Designing a nanobody against 3-oxoacyl-ACP synthase

This site on a Flavobacteriales 3-oxoacyl-ACP synthase mixes hydrophobic side chains with charged and polar groups across helices, strands and loops. A binder has to cover the oily surfaces while offering partners to any polar groups it shields from water. All structures and binding outcomes here come from computation, and none is measured.

Target sequence: MKKKAWLELMDAGVRDALNRLQADMATLQEGRQADTKSSAGDKHETARAMVDQELQQLNQLREKAQRNQSELQQLTDTPCDVVARGAAVETDRIIYFISISFGKLPVEGAKPVYALSPVSPAAQAMLGKRAGEVFEINGARHTILKVY

Starting nanobody: QVQLVESGGGLVQPGGSLRLSCAASGSLFLLDGMGWYRQAPGKQRELVAHITFYDKTEYADSVKGRFTISRDNAKNTVYLQMNSLKPEDTAVYYCNEDREGRAVLSGYYGDDFDSWGQGTQVTVSS

This is the structural model for those sequences.
Amino acid sequence: MKKKAWLELMDAGVRDALNRLQADMATLQEGRQADTKSSAGDKHETARAMVDQELQQLNQLREKAQRNQSELQQLTDTPCDVVARGAAVETDRIIYFISISFGKLPVEGAKPVYALSPVSPAAQAMLGKRAGEVFEINGARHTILKVY
Amino acid sequence: QVQLVESGGGLVQPGGSLRLSCAASGSLFLLDGMGWYRQAPGKQRELVAHITFYDKTEYADSVKGRFTISRDNAKNTVYLQMNSLKPEDTAVYYCNEDREGRAVLSGYYGDDFDSWGQGTQVTVSS
């Protein structure tokens, strides 16, 4: 099923992002420990504070990615006939997959597939609608051709 | 609140290169996306490049192959590397949070965002 393949691609992408964040945090942590061991005064305390801020930023990003991972893991490829979380929404130009905010999926097909979260403005404009209905994004009208 | 500061613009000859920076400060860095936009005199603001947290990128056709968007998560900074610059690239360049790819999905509706920074001027002239 197409949605199952999309879910697997996004799961791999989220896992890759988490792995990269963890690696970056580990590299900064190792540098911080080296500075502590070789520290000779107040100037090294300032450098450590800057690294601590970067570690805090990376940890916040990791937590956001972990939430996306949890949201993604709750989704299935079950067909939908109304636009809701887990639905694929086909228009004349784009297929929207209401899931997580991931972006354009690396899949082949006549139309690009974009994954977006249910809370996005575009998703909010579509929620609750069915094939044949119209929604509006930034003043432009779009017709839902299929929901699945 | 996220605060964005654009920098790196300047005067350059055709064929030259510039690297723009967009530094984000404040609380959470976005998961949804960051975009670079440009506005030439007398024209509407247009999307140039977009990157999501998961490194999915989109480019305007006019800049594909010449511009590269990237990000540094630890520094909350997004970059636009601009190579092979042409006079038609002359514009004020802006960055903005583009959660959910609104600009990519809706076209060049620059007035759909709440606010814009001051931008950074790029001038390509002989």

Numbering is sequential along each chain, without an antibody scheme. Substitutions are always in the binder, and each round builds on, and is compared with, the best design so far.

Problem 1. Binder Tyr54 lies against target Val14, Ala17 and Phe102 and hydrogen-bonds to Asn68, while binder Ser106 bonds to target Asn138. What does Tyr54Ile + Ser106Tyr do?

Solution. Predicted binding is reduced, so the starting design stays. Ile54 keeps target Ala17 and Phe102 and adds a backbone bond to Arg20, while Tyr106 meets target Tyr96, Ala122 and Ile137. These contacts may not repay the bonds lost to both asparagines.

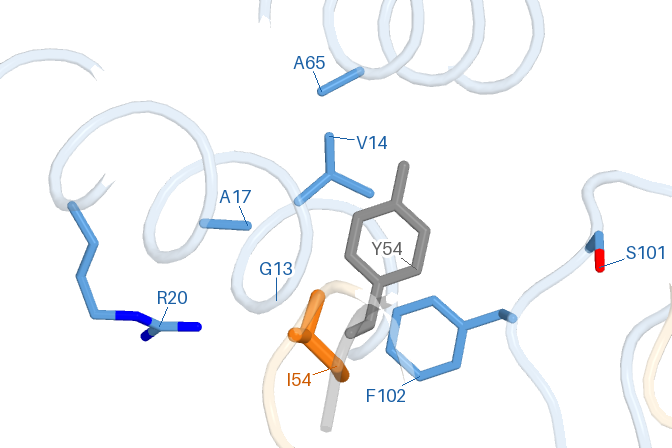
Tyr54Ile near target Val14, Ala17 and Phe102, with the old side chain gray, the new one orange and target residues blue. Here and below, any dashes link polar atoms that lie close in one sampled model; the text counts only contacts that most of the models share.

Problem 2. Binder Asp32 hydrogen-bonds to target Ser101, and binder Tyr109 grazes target Asn138. How does Asp32Arg + Tyr109Ser fare?

Solution. Predicted binding is greatly reduced, and the binder cannot be placed reliably. Replacing a short acid with a long cation may disrupt the Ser101 contact.

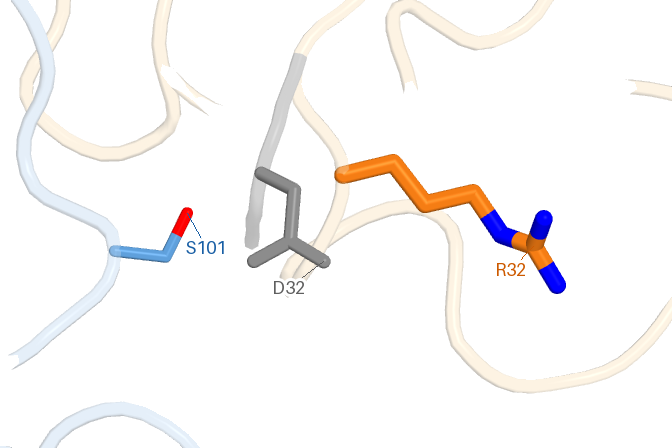
Asp32Arg beside target Ser101.

Problem 3. Binder Leu105 rests on target Tyr96 and Tyr114, while binder Tyr109 is peripheral. What follows from Leu105Val + Tyr109Asp?

Solution. Predicted binding is essentially unchanged, and the pair is not kept. Val105 touches target Ile94 and Tyr114, and Asp109 has no lasting partner. A smaller hydrophobic residue seems adequate for this patch.

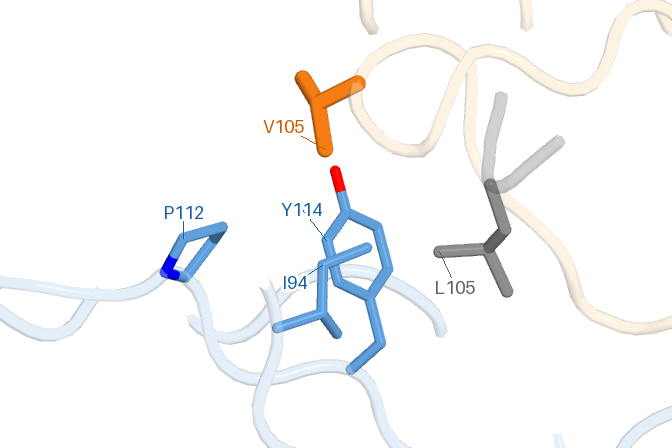
Leu105Val near target Ile94, Pro112 and Tyr114.

Problem 4. Binder Tyr54 spans target Val14, Ala17, Asn68 and Phe102, whereas binder Tyr109 hardly reaches the target. What about Tyr54Thr + Tyr109Ser?

Solution. The pair greatly reduces predicted binding and leaves no dependable pose. Threonine is probably too short to replace the ring, although Ser109 may contribute.

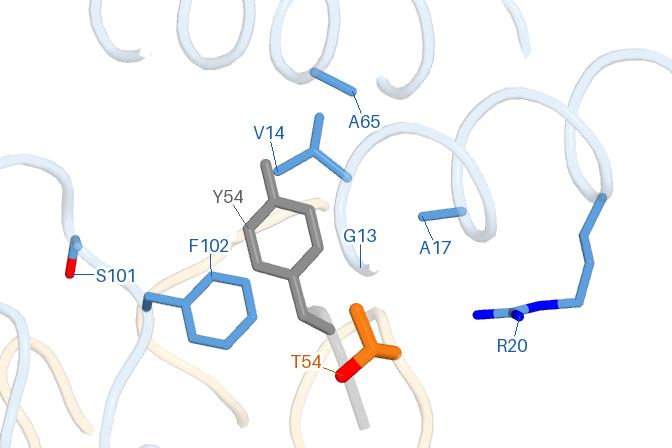
Tyr54Thr among target Val14, Ala17 and Phe102.

Problem 5. Binder Phe53 nestles against target Leu21, Leu61 and Ala65. Binder Glu58 forms a salt bridge with target Lys104 and a hydrogen bond with Tyr114. What does Phe53Tyr + Glu58Met do?

Solution. Predicted binding is sharply reduced, with the pose uncertain. Burying a hydroxyl among hydrophobic residues, removing the acid, or both could be responsible.

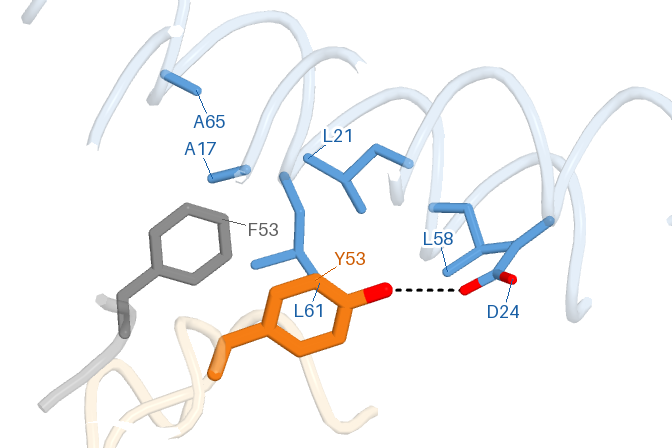
Phe53Tyr near target Leu21, Leu61 and Ala65.

Problem 6. Binder Thr52 hydrogen-bonds to the backbone of target Phe102, and binder Glu58 engages target Lys104 and Tyr114. How does Thr52Ile + Glu58Ser compare?

Solution. Predicted binding is greatly reduced. Ile52 touches target Phe102 without the hydrogen bond, and Ser58 makes no steady contact. Hydrophobic contact apparently cannot replace the polar pairings along these strands.

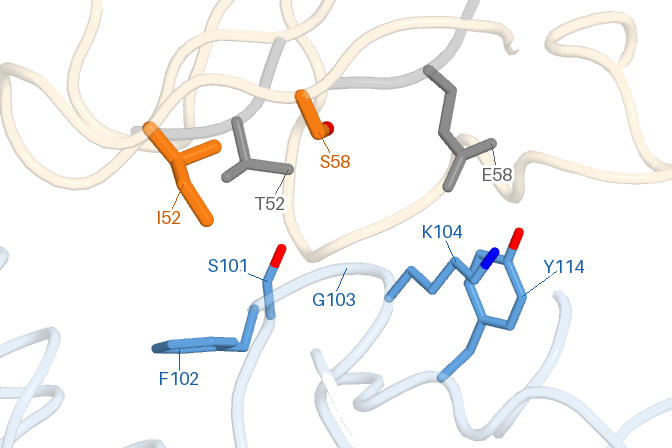
Thr52Ile + Glu58Ser with target Phe102, Lys104 and Tyr114.

Problem 7. Binder Leu28 leans on target Lys64, and binder Tyr54 links target Phe102 to the helices. What comes of Leu28Ala + Tyr54Ile?

Solution. The result is reduced predicted binding. Ala28 only skims target Gln60 and Leu61, while Ile54 meets target Gly13 and Phe102. Losing tyrosine's reach and its bond to target Asn68 is again a plausible cause.

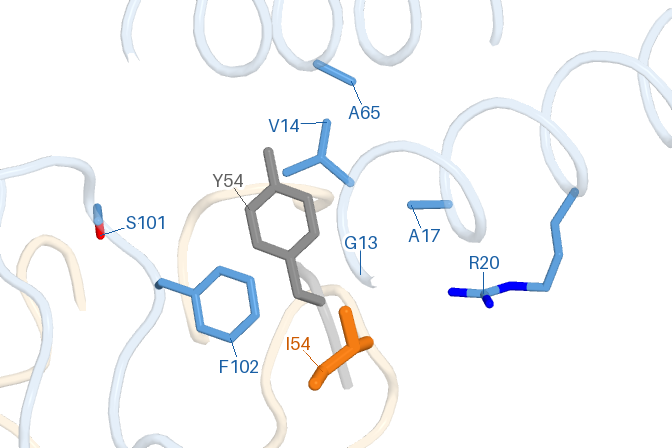
Tyr54Ile near target Gly13, Ala17 and Phe102.

Problem 8. Binder Leu30 brushes target Lys64, and binder Ser106 bonds to target Asn138. What does Leu30Gly + Ser106Val do?

Solution. It leaves predicted binding about unchanged and is not carried forward. Both new residues touch the target only lightly, suggesting that neither the leucine nor the serine's bond is essential.

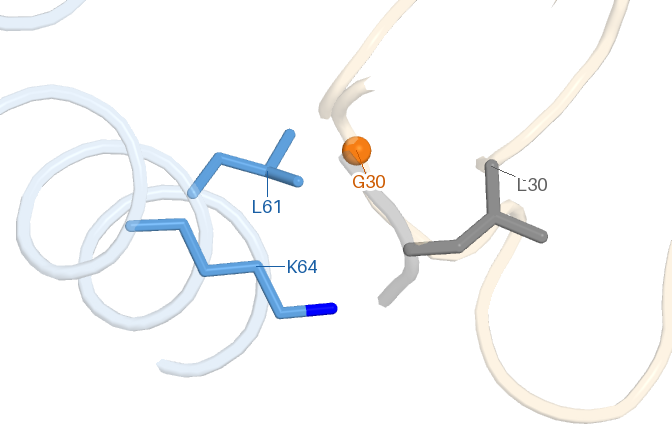
Leu30Gly beside target Leu61 and Lys64.

Problem 9. Binder Leu30 just reaches target Lys64, while binder Tyr54 covers target Val14, Ala17 and Phe102. How does Leu30Phe + Tyr54Asp fare?

Solution. Predicted binding is strongly reduced, and no trustworthy pose emerges. Aspartate is costly to strip of water and probably suits this hydrophobic patch poorly, though added bulk at binder position 30 may also matter.

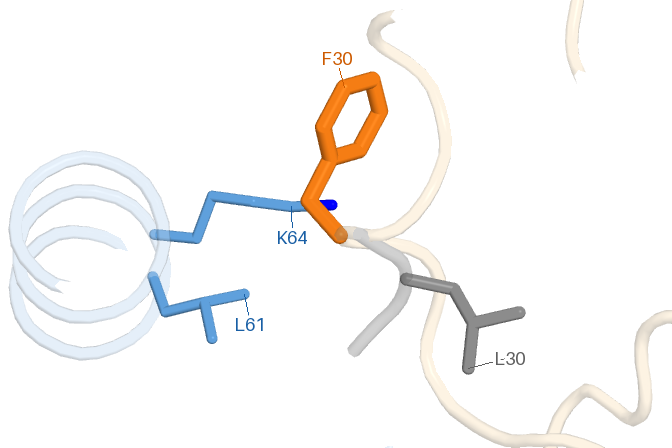
Leu30Phe beside target Leu61 and Lys64.

Problem 10. With binder Leu30 grazing target Lys64 and binder Phe53 seated on target Leu21, Leu61 and Ala65, what does Leu30Val + Phe53Tyr do?

Solution. Predicted binding is greatly reduced, without a reliable placement. Since binder position 30 tolerates glycine in round 8, suspicion falls on bringing tyrosine's hydroxyl into nonpolar surroundings.

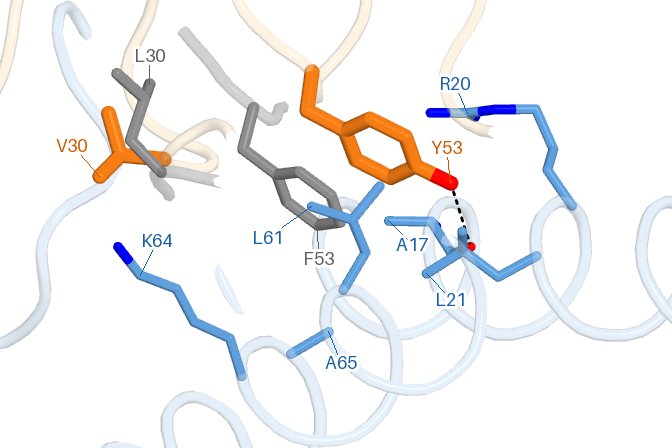
Leu30Val + Phe53Tyr with target Leu21, Leu61, Lys64 and Ala65.

Problem 11. Binder Leu28 contacts target Lys64, and binder Glu58 pairs with target Lys104 and Tyr114. What follows from Leu28Gln + Glu58Phe?

Solution. Predicted binding is reduced. The binder shifts, and neither new residue holds a steady contact. Phenylalanine cannot reproduce glutamate's polar bonds, which may explain part of the loss.

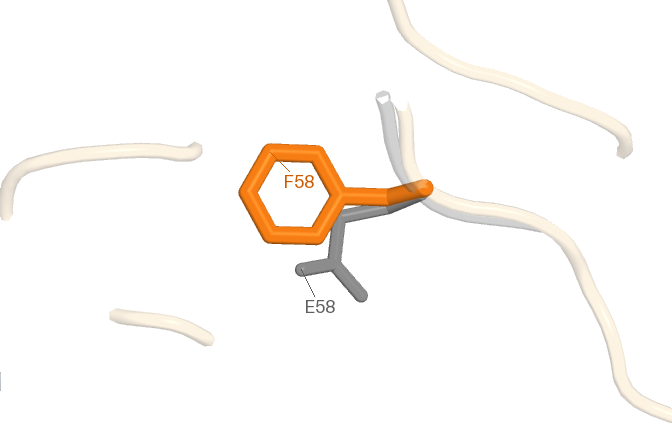
Glu58Phe, with no target residue close enough to draw.

Problem 12. Binder Phe53 sits on target Leu21, Leu61 and Ala65, and binder Leu105 on target Tyr96 and Tyr114. What about Phe53Arg + Leu105Met?

Solution. A large reduction in predicted binding follows, with the pose unresolved. Methionine is a mild change, so placing a charge against the target's leucines is the likelier cause.

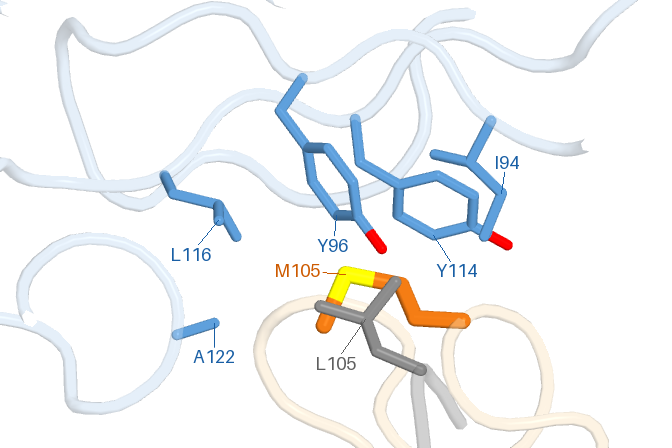
Leu105Met among target Ile94, Tyr96, Tyr114 and Leu116.

Problem 13. Binder Thr52 bonds to the backbone of target Phe102, a residue that binder Tyr54 also covers. What does Thr52Gly + Tyr54Val do?

Solution. Predicted binding is greatly reduced. Gly52 has no stable contact, and Val54 touches target Gly13 and Phe102 but misses Asn68. Shrinking both residues probably sacrifices hydrogen bonding and close fit together.

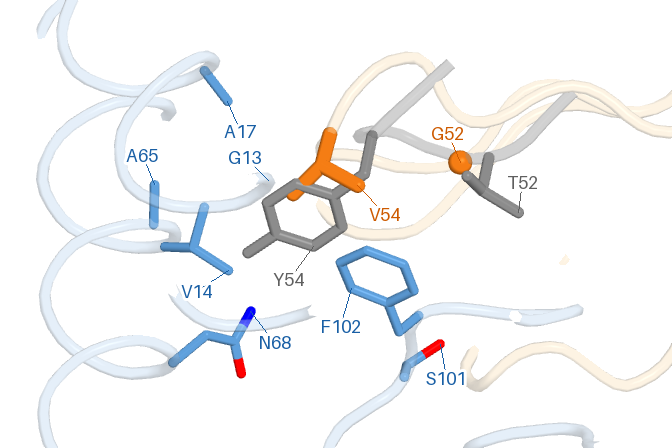
Thr52Gly + Tyr54Val near target Gly13, Asn68 and Phe102.

Problem 14. Binder Leu31 lightly touches target Lys64, Asn68 and Ser101, and binder Arg102 lies on target Pro121. How does Leu31Phe + Arg102Ser fare?

Solution. Predicted binding is improved, and this becomes the best design so far. Phe31 merely brushes target Lys64, as Ser102 does target Tyr114, so their own contacts do not explain the gain. It may be indirect: binder Asp32 gains a salt bridge to target Lys64, and binder Arg99 now covers target Pro121.

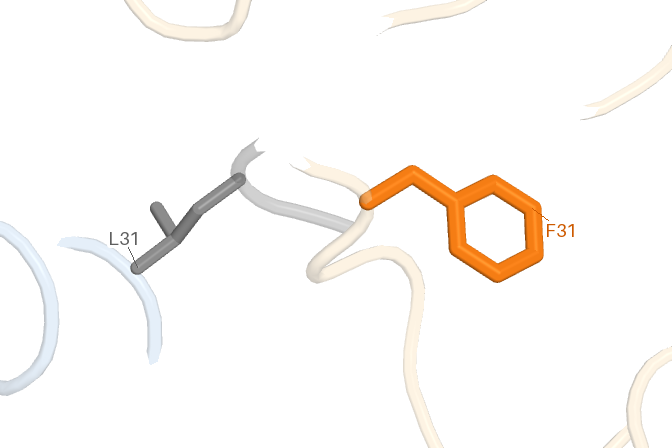
Leu31Phe, with no target residue close enough to draw.

Problem 15. In this new design, binder Leu28 touches target Gln60, and binder Phe53 meets target Leu61, Lys64 and Ala65. What does Leu28Phe + Phe53Lys do?

Solution. The pair sharply reduces predicted binding, leaving no credible pose. Lys53 would put a positive charge on a largely nonpolar surface beside target Lys64, a likely penalty.

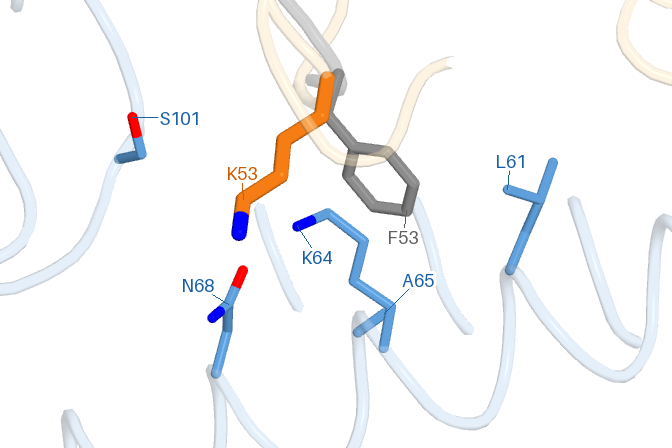
Phe53Lys near target Leu61, Lys64 and Ala65.

Problem 16. Binder Tyr54 still contacts target Val14, Ala17, Asn68 and Phe102, and binder Glu58 target Lys104 and Tyr114. What comes of Tyr54Arg + Glu58Asn?

Solution. Predicted binding is greatly reduced, and the placement is doubtful. Arginine probably fits the ring's hydrophobic seat poorly, while asparagine lacks glutamate's reach and charge.

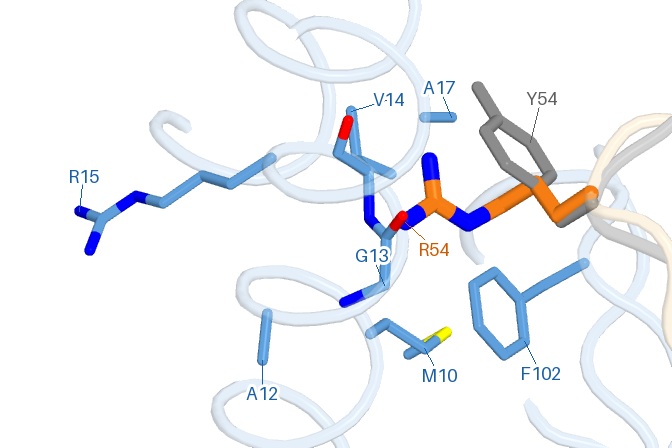
Tyr54Arg near target Val14, Ala17 and Phe102.

Problem 17. Binder Lys56 rests on target Phe102. Binder Glu100 lies against target Pro121 and Ala122, bonding to the latter's backbone. How does Lys56Val + Glu100Asp compare?

Solution. The pair improves predicted binding and is kept. Val56 contacts target Phe102 and Lys104, possibly easing repulsion between lysines. Asp100 retains the bond to target Ala122, adds one to Ser120 and uses its own backbone to bond to Ser101, so the shorter acid may fit these loops better. Binder Leu105 also reaches target Leu116. Neither substitution can be credited alone.

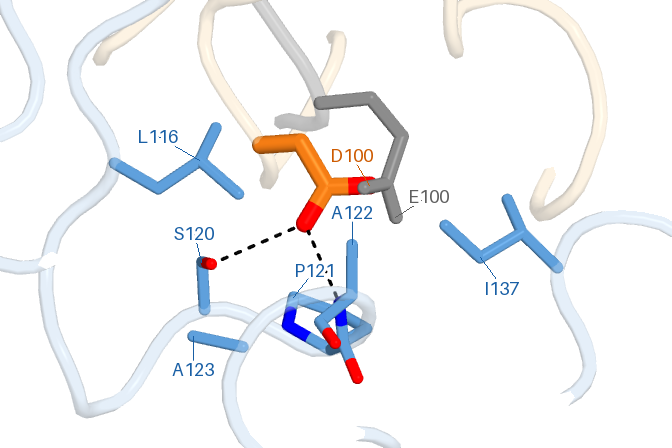
Glu100Asp with target Ser120, Pro121 and Ala122.

The best design overall carries Leu31Phe + Lys56Val + Glu100Asp + Arg102Ser. Its predicted binding is greatly improved over the start, and its interface is modelled with confidence.

Final sequence: QVQLVESGGGLVQPGGSLRLSCAASGSLFLFDGMGWYRQAPGKQRELVAHITFYDVTEYADSVKGRFTISRDNAKNTVYLQMNSLKPEDTAVYYCNEDRDGSAVLSGYYGDDFDSWGQGTQVTVSS

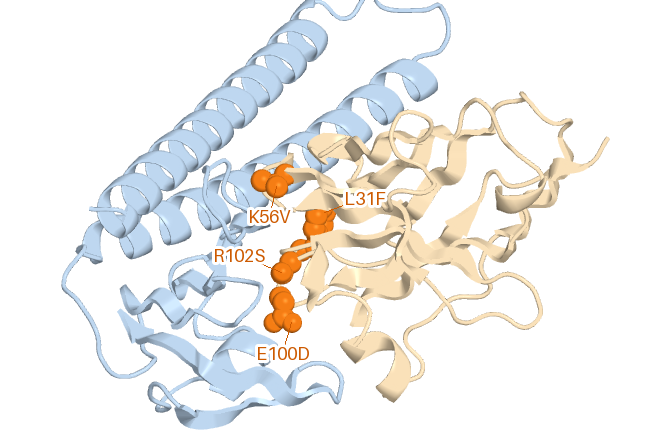
The final complex, with the target pale blue, the binder pale orange and side chains that differ from the start as orange spheres.

The predictions favor an interface built around the binder's CDR2 loop, although paired substitutions make each position's role an inference. Phe53 supplies a nonpolar ring for target Leu61 and Ala65. Tyr54 supplies a ring for target Val14, Ala17 and Phe102, plus a hydrogen bond to Asn68. Thr52 offers a small polar group to the target backbone, and Glu58 a long acid toward target Lys104 and Tyr114.

Around this core, the favored binder combines small, hydrophobic Val56 with the short acid Asp100, and Phe31 with Ser102. It keeps Asp32 opposite target Lys64 and an aliphatic side chain at binder position 105, while positions 30, 106 and 109 tolerate some change. The changes to avoid in the binder, as predicted, are a hydroxyl or positive charge at 53, loss of the tyrosine at 54, removal of the polar partners at 52 and 58, and possibly charge reversal at 32.